Side-chain swaps in a minibinder against TsaB

The target was TsaB from Ignavibacteriota, the type 1 dimerization subunit of the tRNA (adenosine(37)-N6)-threonylcarbamoyltransferase complex.

Target sequence: MKERKILTIETSGELCSIALVYNENKFDERNILMKHIHSEKLIPMIESILTSNNIKAKDLNLIAVSNGPGSFTGLRIGMTVAKGIAFAANLPIIPIPTFEALALEISSFLPDSQTFCIINNANSEECYFSKYETEGNTFKTLIENSLVKKEELKNKIDAENLIYGNYQFNNNVKNICSPRATSLAKWIYLFGEDLVTLDYDYLEPNYLKKFKVKTKQ

Starting binder sequence: DDDDDDDDDDDDDDDDDERFEEIFRRLIRRFSRYYPIFFGDDDDEESRKKVLNFLKRQIKRILKRR

Computed backbone of the complex, before any changes:
């Protein structure tokens, strides 16, 4: 059977992460952490990884892209590029829930039955909040990802909770706020492909927060 | 003429629409430049134009969403 090739794209935060994944033990992952890099570097990074592996976009089998929530601009850049490649090569595309991929990555370093929160900044008044418990090689969702007012966070977390994310409201938050691109593939292997689609027009990032858009003249 | 790095600032308030449009215009230009590398020399100009029009349509949807 021919090796399945998944291109994974993660741009929900400041890290620009992509991977070409053949299986859990065979992948090429590229990461650039630089401010404001996604629009400039994402397409060249994809070219480099495909060229280095001596394949063309048509040789891919699936495009995976993080779906958010996260950076508004970053998610749009990643989704647009993913859709462009998928459309041009007639490839299926799968949106990956960003916080679940991150929860999976975090869970791999924690003992079983461990509770943790992921808290990422959304705007001046709100954050993205979710809560998980480790279970085997995966996790249970205790609190679904949602917008929460920053002033209400102390009512939602206990002093002993492990907290990850980029909203650094105290000294105990570990700054692990977006998954690496290989974690998107791990999510697919564990949770399956029910979200795979060829209907690119219906695919959009999960924003959770309301847009504040002013009309341009 | 492809130096686009000055508009990747932050997700500031409602004034970001001009920045988003410029970002995505540059993104389309970059995608067009890399298209032959991704898909090889056996694609024709009509296929490439179809993909670029698809991208323009997707970006219009992004910019109109609330």
């Amino acid at each position: 059977m021919k090796e399945r090739k998944i291109l994974t794209i993660e741009t929900s935060g400041e890290l620009c992460s992509i991977a070409l994944v053949y299986n859990e033990n065979k992948f090429d992952e590229r990461n650039i952490l630089m401010k404001h890099i996604h629009s400039e570097k994402l397409i060249p990074m994809i070219e480099s990884i495909l060229t280095s592996n001596n394949i063309k976009a048509k040789d891919l089998n699936l495009i995976a892209v993080s779906n958010g929530p996260g950076s508004f601009t970053g998610l749009r850049i990643g989704m647009t590029v993913a859709k462009g490649i998928a459309f041009a090569a007639n490839l299926p595309i799968i949106p990956i829930p960003t916080f679940e991929a991150l929860a999976l990555e975090i869970s791999s370093f924690l003992p079983d039955s461990q509770t943790f929160c992921i808290i990422n900044n959304a705007n001046s008044e709100e954050c993205y909040f979710s809560k998980y418990e480790t279970e085997g090689n995966t996790f249970k969702t205790l609190i679904e990802n949602s917008l929460v007012k920053k002033e209400e966070l102390k009512n939602k977390i206990d002093a002993e909770n492990l907290i990850y994310g980029n909203y650094q409201f105290n000294n105990n938050v570990k700054n692990i706020c977006s998954p690496r691109a290989t974690s998107l593939a791990k999510w697919i292997y564990l949770f399956g492909e029910d979200l795979v689609t060829l209907d690119y027009d219906y695919l959009e990032p999960n924003y959770l927060k309301k847009f504040k858009v002013k009309t341009k003249q | 003429d492809d130096d686009d790095d000055d508009d990747d600032d932050d997700d500031d308030d409602d004034d970001d629409d001009e920045r988003f449009e410029e970002i995505f215009r540059r993104l389309i230009r970059r995608f067009s430049r890399y298209y032959p590398i991704f898909f090889g020399d056996d694609d024709d100009e009509e296929s490439r134009k179809k993909v670029l029009n698809f991208l323009k349509r997707q970006i219009k949807r992004i910019l109109k969403r609330r």

All structures and outcomes here were computed by a prediction model, not measured, and real binding may differ.

The first candidate carried D11V, D17R and R65N. Judged against the parent (the best design so far, here the starting one), these swaps conferred no change in predicted binding and were dropped. In the binder's tail, Asn65 gave up arginine's salt bridge to target Glu204, so that bridge appeared dispensable. The pose shifted, but Val11 in the opening loop only grazed the target, and position 17 in helix 1 stayed clear.

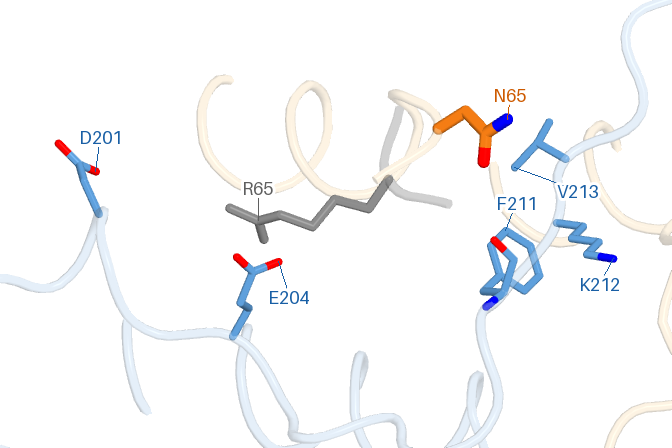
R65N is shown near target Glu204 and Phe211, with the old side chain gray, the new one orange and target residues blue. In every panel, a dashed line is a polar contact in that particular model; only those that persist from model to model count as bonds in the text.

Relative to the parent, D11L, E18Q and F24W seemed to leave predicted complex formation unaffected. In helix 1, the larger Trp24 kept phenylalanine's contacts with target Arg76 and Ile77 and reached Thr80, but binder Leu27 and Ile59 lost packing as the pose moved. Gains and losses may have cancelled, while Leu11 and Gln18 offered little.

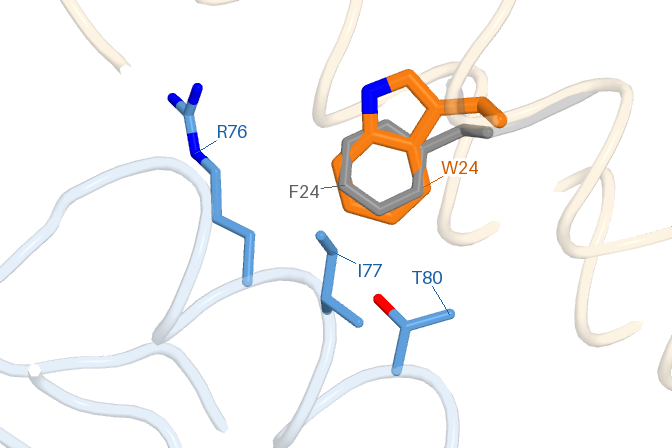
F24W is shown with target Arg76, Ile77 and Thr80.

With E18R and I37L introduced, binding was expected to stay about the same. Position 18 remained away from the target. Leu37 in helix 1 lay against target Glu47 as isoleucine had, and the loss of a backbone hydrogen bond to target Lys56 carried no evident cost.

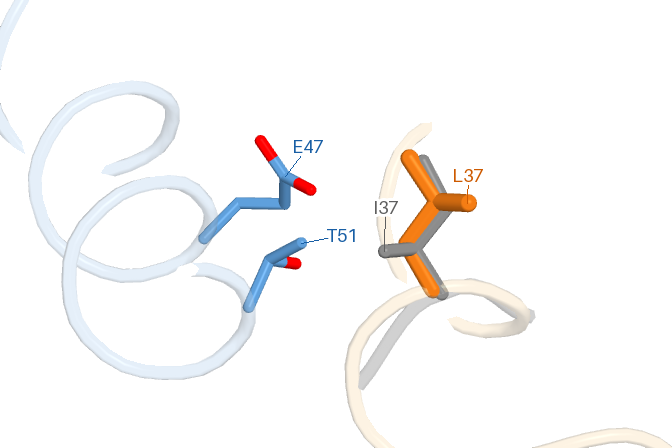
I37L is shown with target Glu47 and Thr51.

Judged against the parent, D8A, L55Y and R65D conferred greatly diminished predicted binding. In helix 2, Leu55 had rested on target Thr80 and Gly84. Tyr55 did too, adding a hydrogen bond to the target's Val81 backbone, but binder Phe31 lost Gly84, which suggested crowding. Asp65 also placed a negative charge beside target Glu204, so either swap could have been responsible. Position 8 made no lasting contact.

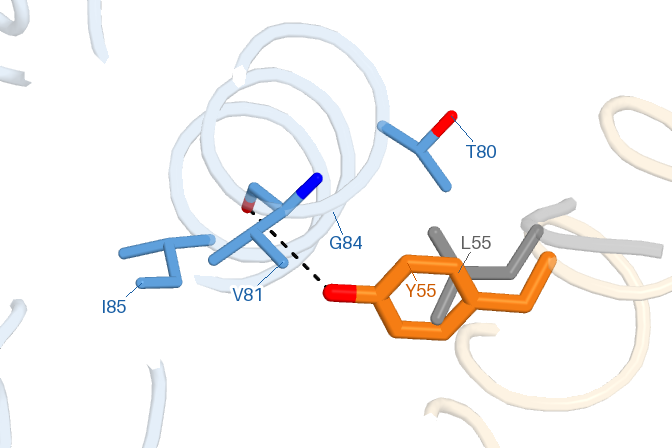
L55Y is shown with target Thr80, Val81, Gly84 and Ile85.

D11S with L55D seemed to disfavor complex formation strongly, and the model could not place the binder reliably. Position 11 had already tolerated other residues, which cast suspicion on Asp55. Burying a carboxylate where leucine had covered target Thr80 and Gly84 would probably be costly.

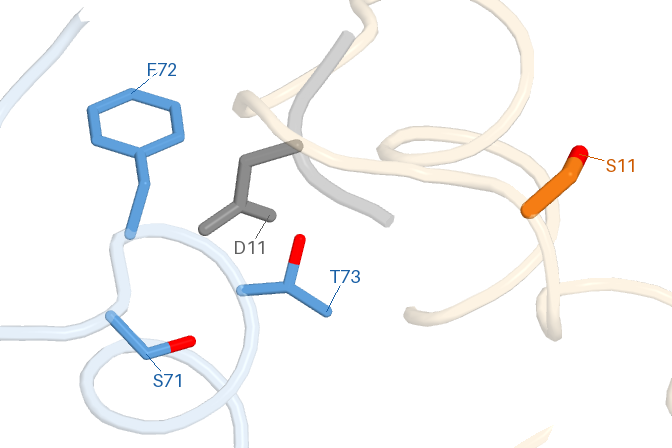
D11S is shown near target Ser71, Phe72 and Thr73, with the candidate laid onto the parent's pose.

When D11A and F38I were introduced, predicted binding stayed about the same. Ala11 was off the target. Phe38 in helix 1 had covered target Ile43, Ile46, Glu47 and Leu50, whereas Ile38 kept only Glu47 and the backbone hydrogen bond to Ala57. New packing of binder Phe39 on target Ile85 may have compensated.

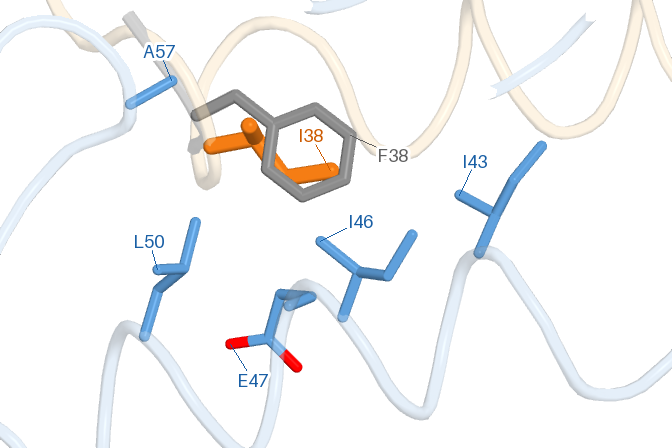
F38I is shown with target Ile43, Ile46, Glu47, Leu50 and Ala57.

Against the parent, D11P and F54Y conferred no change in predicted binding. In a shifted pose, Pro11 met target Thr215. Tyr54 in helix 2 stayed on target Lys83 and Phe87 but left Tyr200 and hydrogen-bonded to Asp201. Binder Gln58 switched from that aspartate's side chain to its backbone, so the new bond looked more like an exchange than a gain.

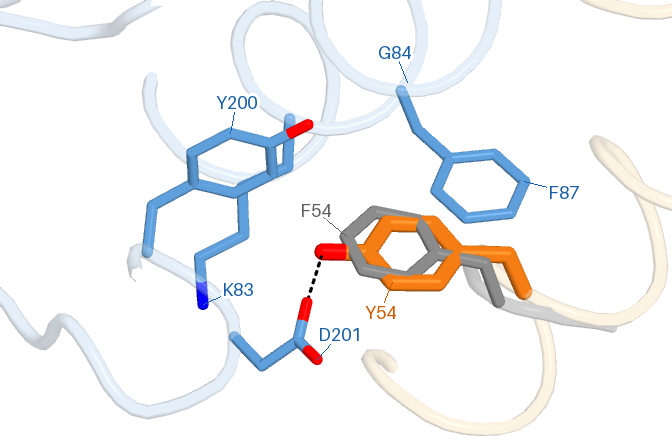
F54Y is shown with target Lys83, Phe87, Tyr200 and Asp201.

Y34M and F38D, both in helix 1, seemed to disfavor the modelled complex strongly. Met34 held target Ile43 and Glu47 while trading Pro44 for Ile46. Asp38 kept the backbone bond to target Ala57 but none of the ring's packing, and the binder shifted. Since isoleucine had been tolerated at 38, a negative charge on this oily patch beside target Glu47 was the likelier cause, though Met34 may have contributed.

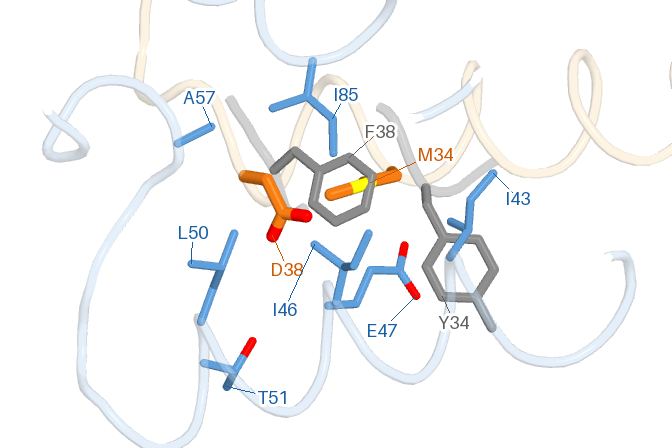
F38D and Y34M are shown with target Ile43, Ile46, Glu47, Leu50 and Ala57.

With F54P and L55F introduced, binding was expected to weaken greatly, and no dependable pose emerged. Proline removed the ring that had lain on target Lys83, Phe87 and Tyr200, and may have disrupted helix 2. Phe55, like tyrosine before it, was possibly too bulky for the space over target Gly84.

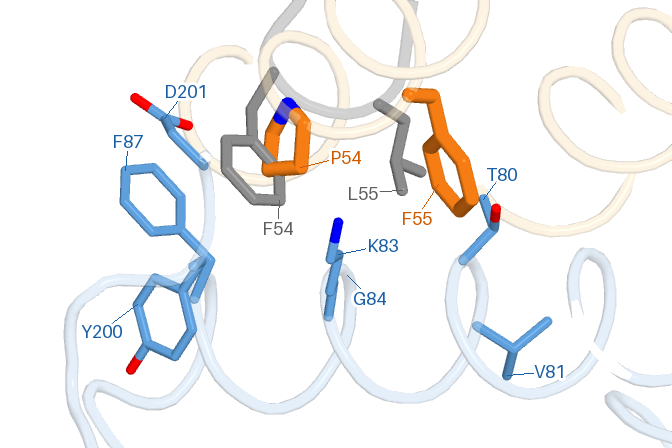
F54P and L55F are shown with target Thr80, Lys83, Gly84, Phe87 and Tyr200.

Judged against the parent, F20M and I59V conferred improved predicted binding, and this candidate became the new parent. Met20 in helix 1 rested on target Thr73 as phenylalanine had, while the shorter Val59 in helix 2 drew back from target Thr80. Slimmer side chains may have let the helices settle, but the contacts did not explain the gain or assign it to either swap.

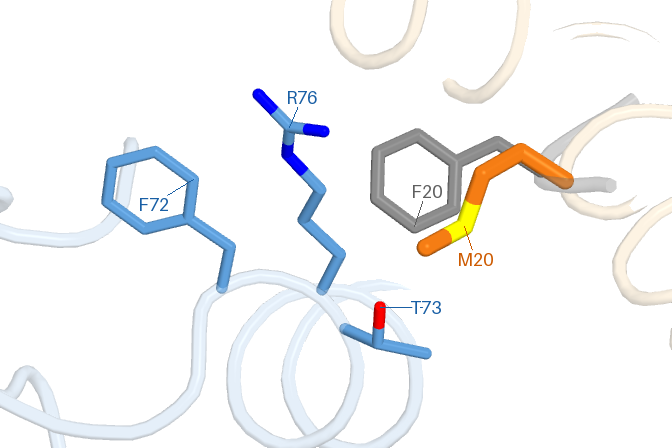
F20M is shown with target Phe72, Thr73 and Arg76.

Relative to this parent, Y35R, F39I and V59A seemed to disfavor predicted complex formation. Phe39 in helix 1 had spanned target Ala57, Ala88 and Ala89, but the branched Ile39 merely brushed Ala88. Arg35 and Ala59 lost the light contacts of their predecessors, and binder Phe38 left target Glu47 and Leu50. Thinner nonpolar coverage was a plausible cause.

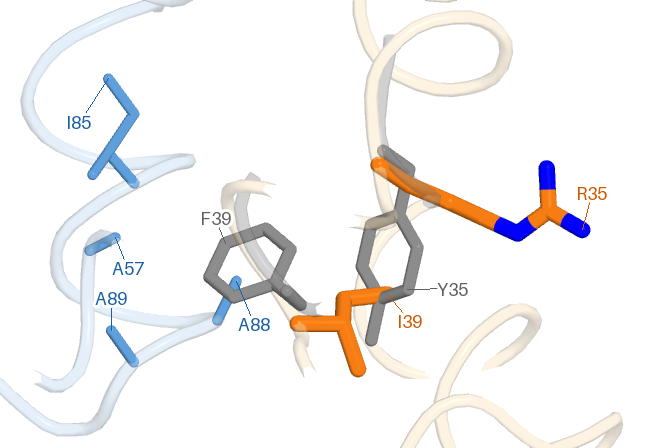
F39I and Y35R are shown with target Ala57, Ile85, Ala88 and Ala89.

When R30Y, K50Y and R66E were introduced, predicted binding weakened. In helix 1, Tyr30 kept target Glu40 and Ile43 but lost Pro44 and arginine's hydrogen bond to the Ser39 backbone. It also removed a positive charge near target Glu40. These losses may have outweighed the firmer packing of Tyr50, in helix 2, on target Phe87. The terminal Glu66 only grazed target Arg76.

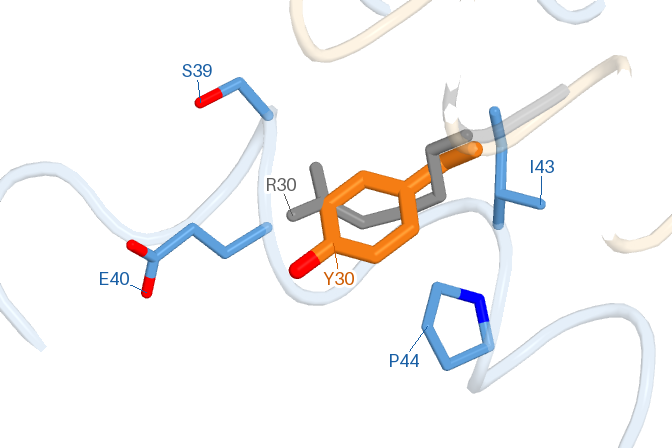
R30Y is shown with target Ser39, Glu40, Ile43 and Pro44.

Against the parent, F31Y and F39I conferred greatly diminished predicted binding. Phe31 in helix 1 had nestled against target Ile43, Gly84 and Ile85, whereas Tyr31 scarcely reached Ile43, perhaps because this nonpolar site could not accommodate a hydroxyl. Ile39 again made only glancing contacts. The binder shifted, and its Phe38 lost the backbone bond to target Ala57.

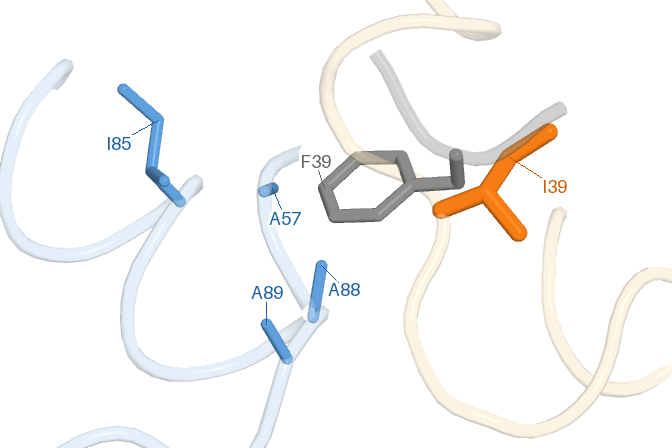
F39I is shown with target Ala57, Ile85, Ala88 and Ala89.

D11T and F54Y seemed to leave the modelled association unaffected. Thr11 stayed clear of the target, and Tyr54 again hydrogen-bonded to target Asp201 while binder Gln58 moved to that residue's backbone. Unlike position 31, this site offered the hydroxyl a polar partner, which probably explained its tolerance.

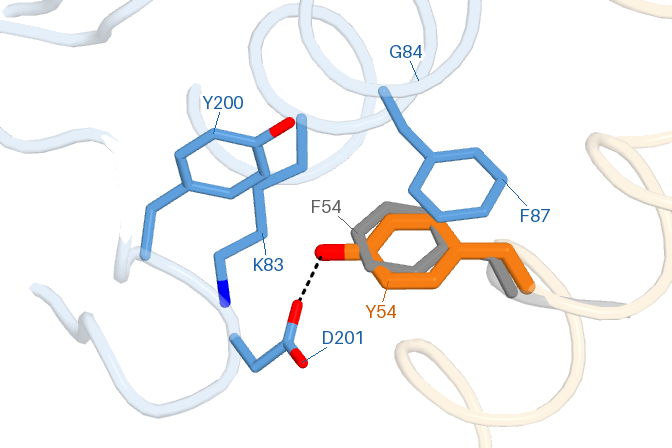
F54Y is shown with target Lys83, Phe87, Tyr200 and Asp201.

With D11R, F39M and V51T introduced, binding was expected to improve, and all three swaps passed into a new parent. Met39 gave up target Ala57 but held Ala88 and Ala89, its flexible chain perhaps fitting where isoleucine had not. As the pose shifted, binder Tyr35 settled on Ala88. Thr51 in helix 2 kept valine's contacts with target Phe87 and Ala88, and Arg11 made none. No single swap could be credited.

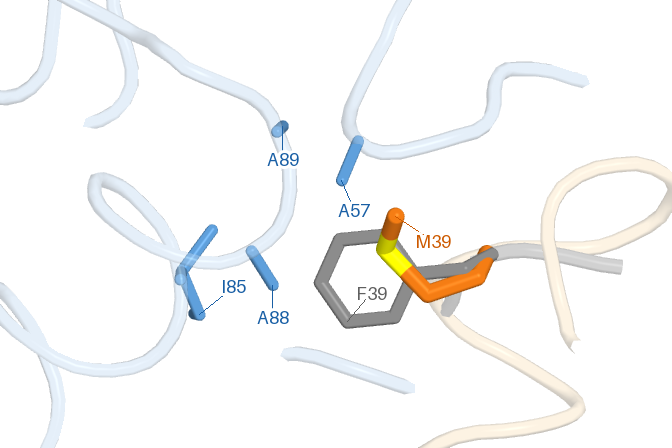
F39M is shown with target Ala57, Ile85, Ala88 and Ala89.

Judged against that parent, I37L and I62D conferred no change in predicted binding. Leu37 stayed on target Glu47. In helix 2, Asp62 kept isoleucine's packing on target Arg76 and added a salt bridge, but binder Phe24 lost target Ile77 as the pose moved. An exposed ion pair competes with water, which may have limited its value.

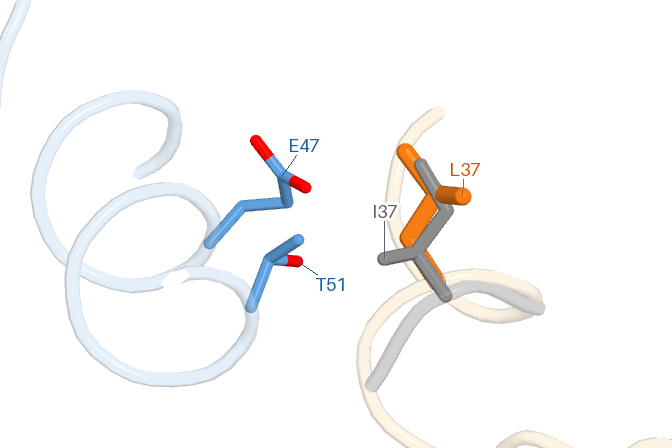
I37L is shown with target Glu47 and Thr51.

D4E and I37L seemed to leave predicted complex formation unaffected. Glu4 in the acidic opening loop had no stable partner, and Leu37 again matched isoleucine on target Glu47. Binder Arg65 lost its packing on target Glu204 without evident cost.

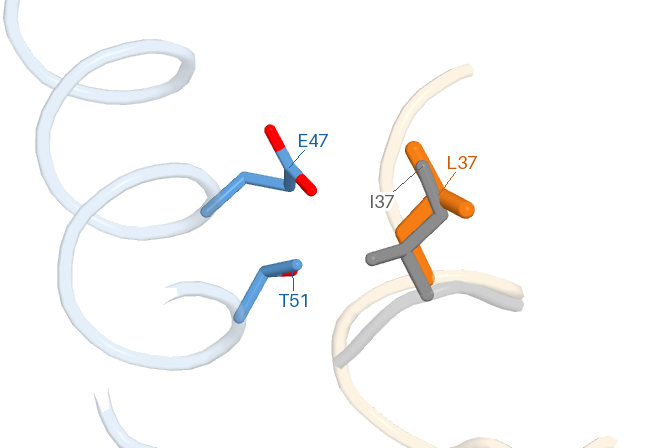
I37L is shown with target Glu47 and Thr51.

When D4E, D7L and I37L were introduced, predicted binding stayed about the same despite a shifted pose. Positions 4 and 37 behaved as before. Leu7 lost aspartate's faint contact with target Ser124, again suggesting that the opening loop contributed little.

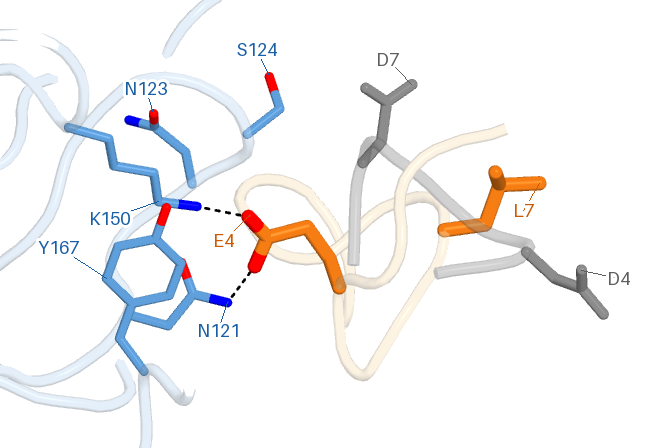
D7L and D4E are shown near target Asn123, Ser124 and Lys150, with the parent laid onto the new pose.

The best design overall carried F20M and I59V together with D11R, F39M and V51T. It was predicted to bind better than the starting design, with a confidently modelled interface.

Final binder sequence: DDDDDDDDDDRDDDDDDERMEEIFRRLIRRFSRYYPIFMGDDDDEESRKKTLNFLKRQVKRILKRR

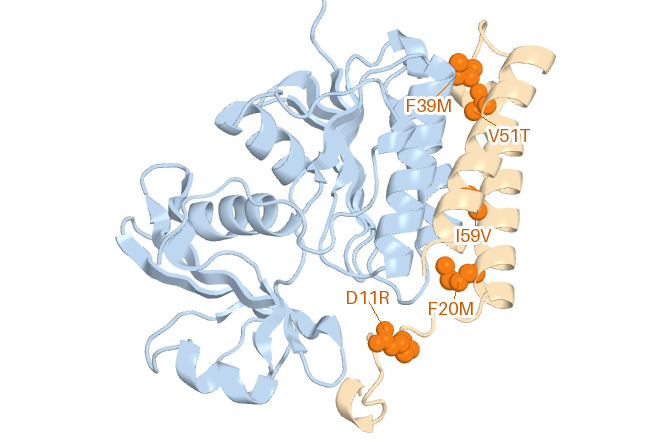
The final complex is shown with the target pale blue, the binder pale orange and side chains that differ from the start as orange spheres.

The predictions favored two binder helices covering the target's largely nonpolar surface around Ile43, Ile77 and Thr80 to Ala89. Binder Phe24, Leu27, Phe31, Tyr34 and Leu55 formed the core, with plain phenylalanine preferred at 31 and leucine at 55, both over target Gly84. Position 38 suited a hydrophobic residue and 54 an aromatic ring. The improved designs brought methionine to 20 and 39 and small branched residues to 51 and 59, although none was tested alone.

Around that core, the models favored keeping binder Arg30 on the target's Ser39 backbone, with Gln58 and Arg61 facing target Asp201. Extra polar bonds from 54 or 62 brought no predicted gain, and position 37 and the opening loop were permissive. The swaps to avoid, each inferred from candidates with several changes, were aspartate at 38, 55 or 65, aromatic bulk at 55, tyrosine at 30 or 31, isoleucine at 39 and proline at 54.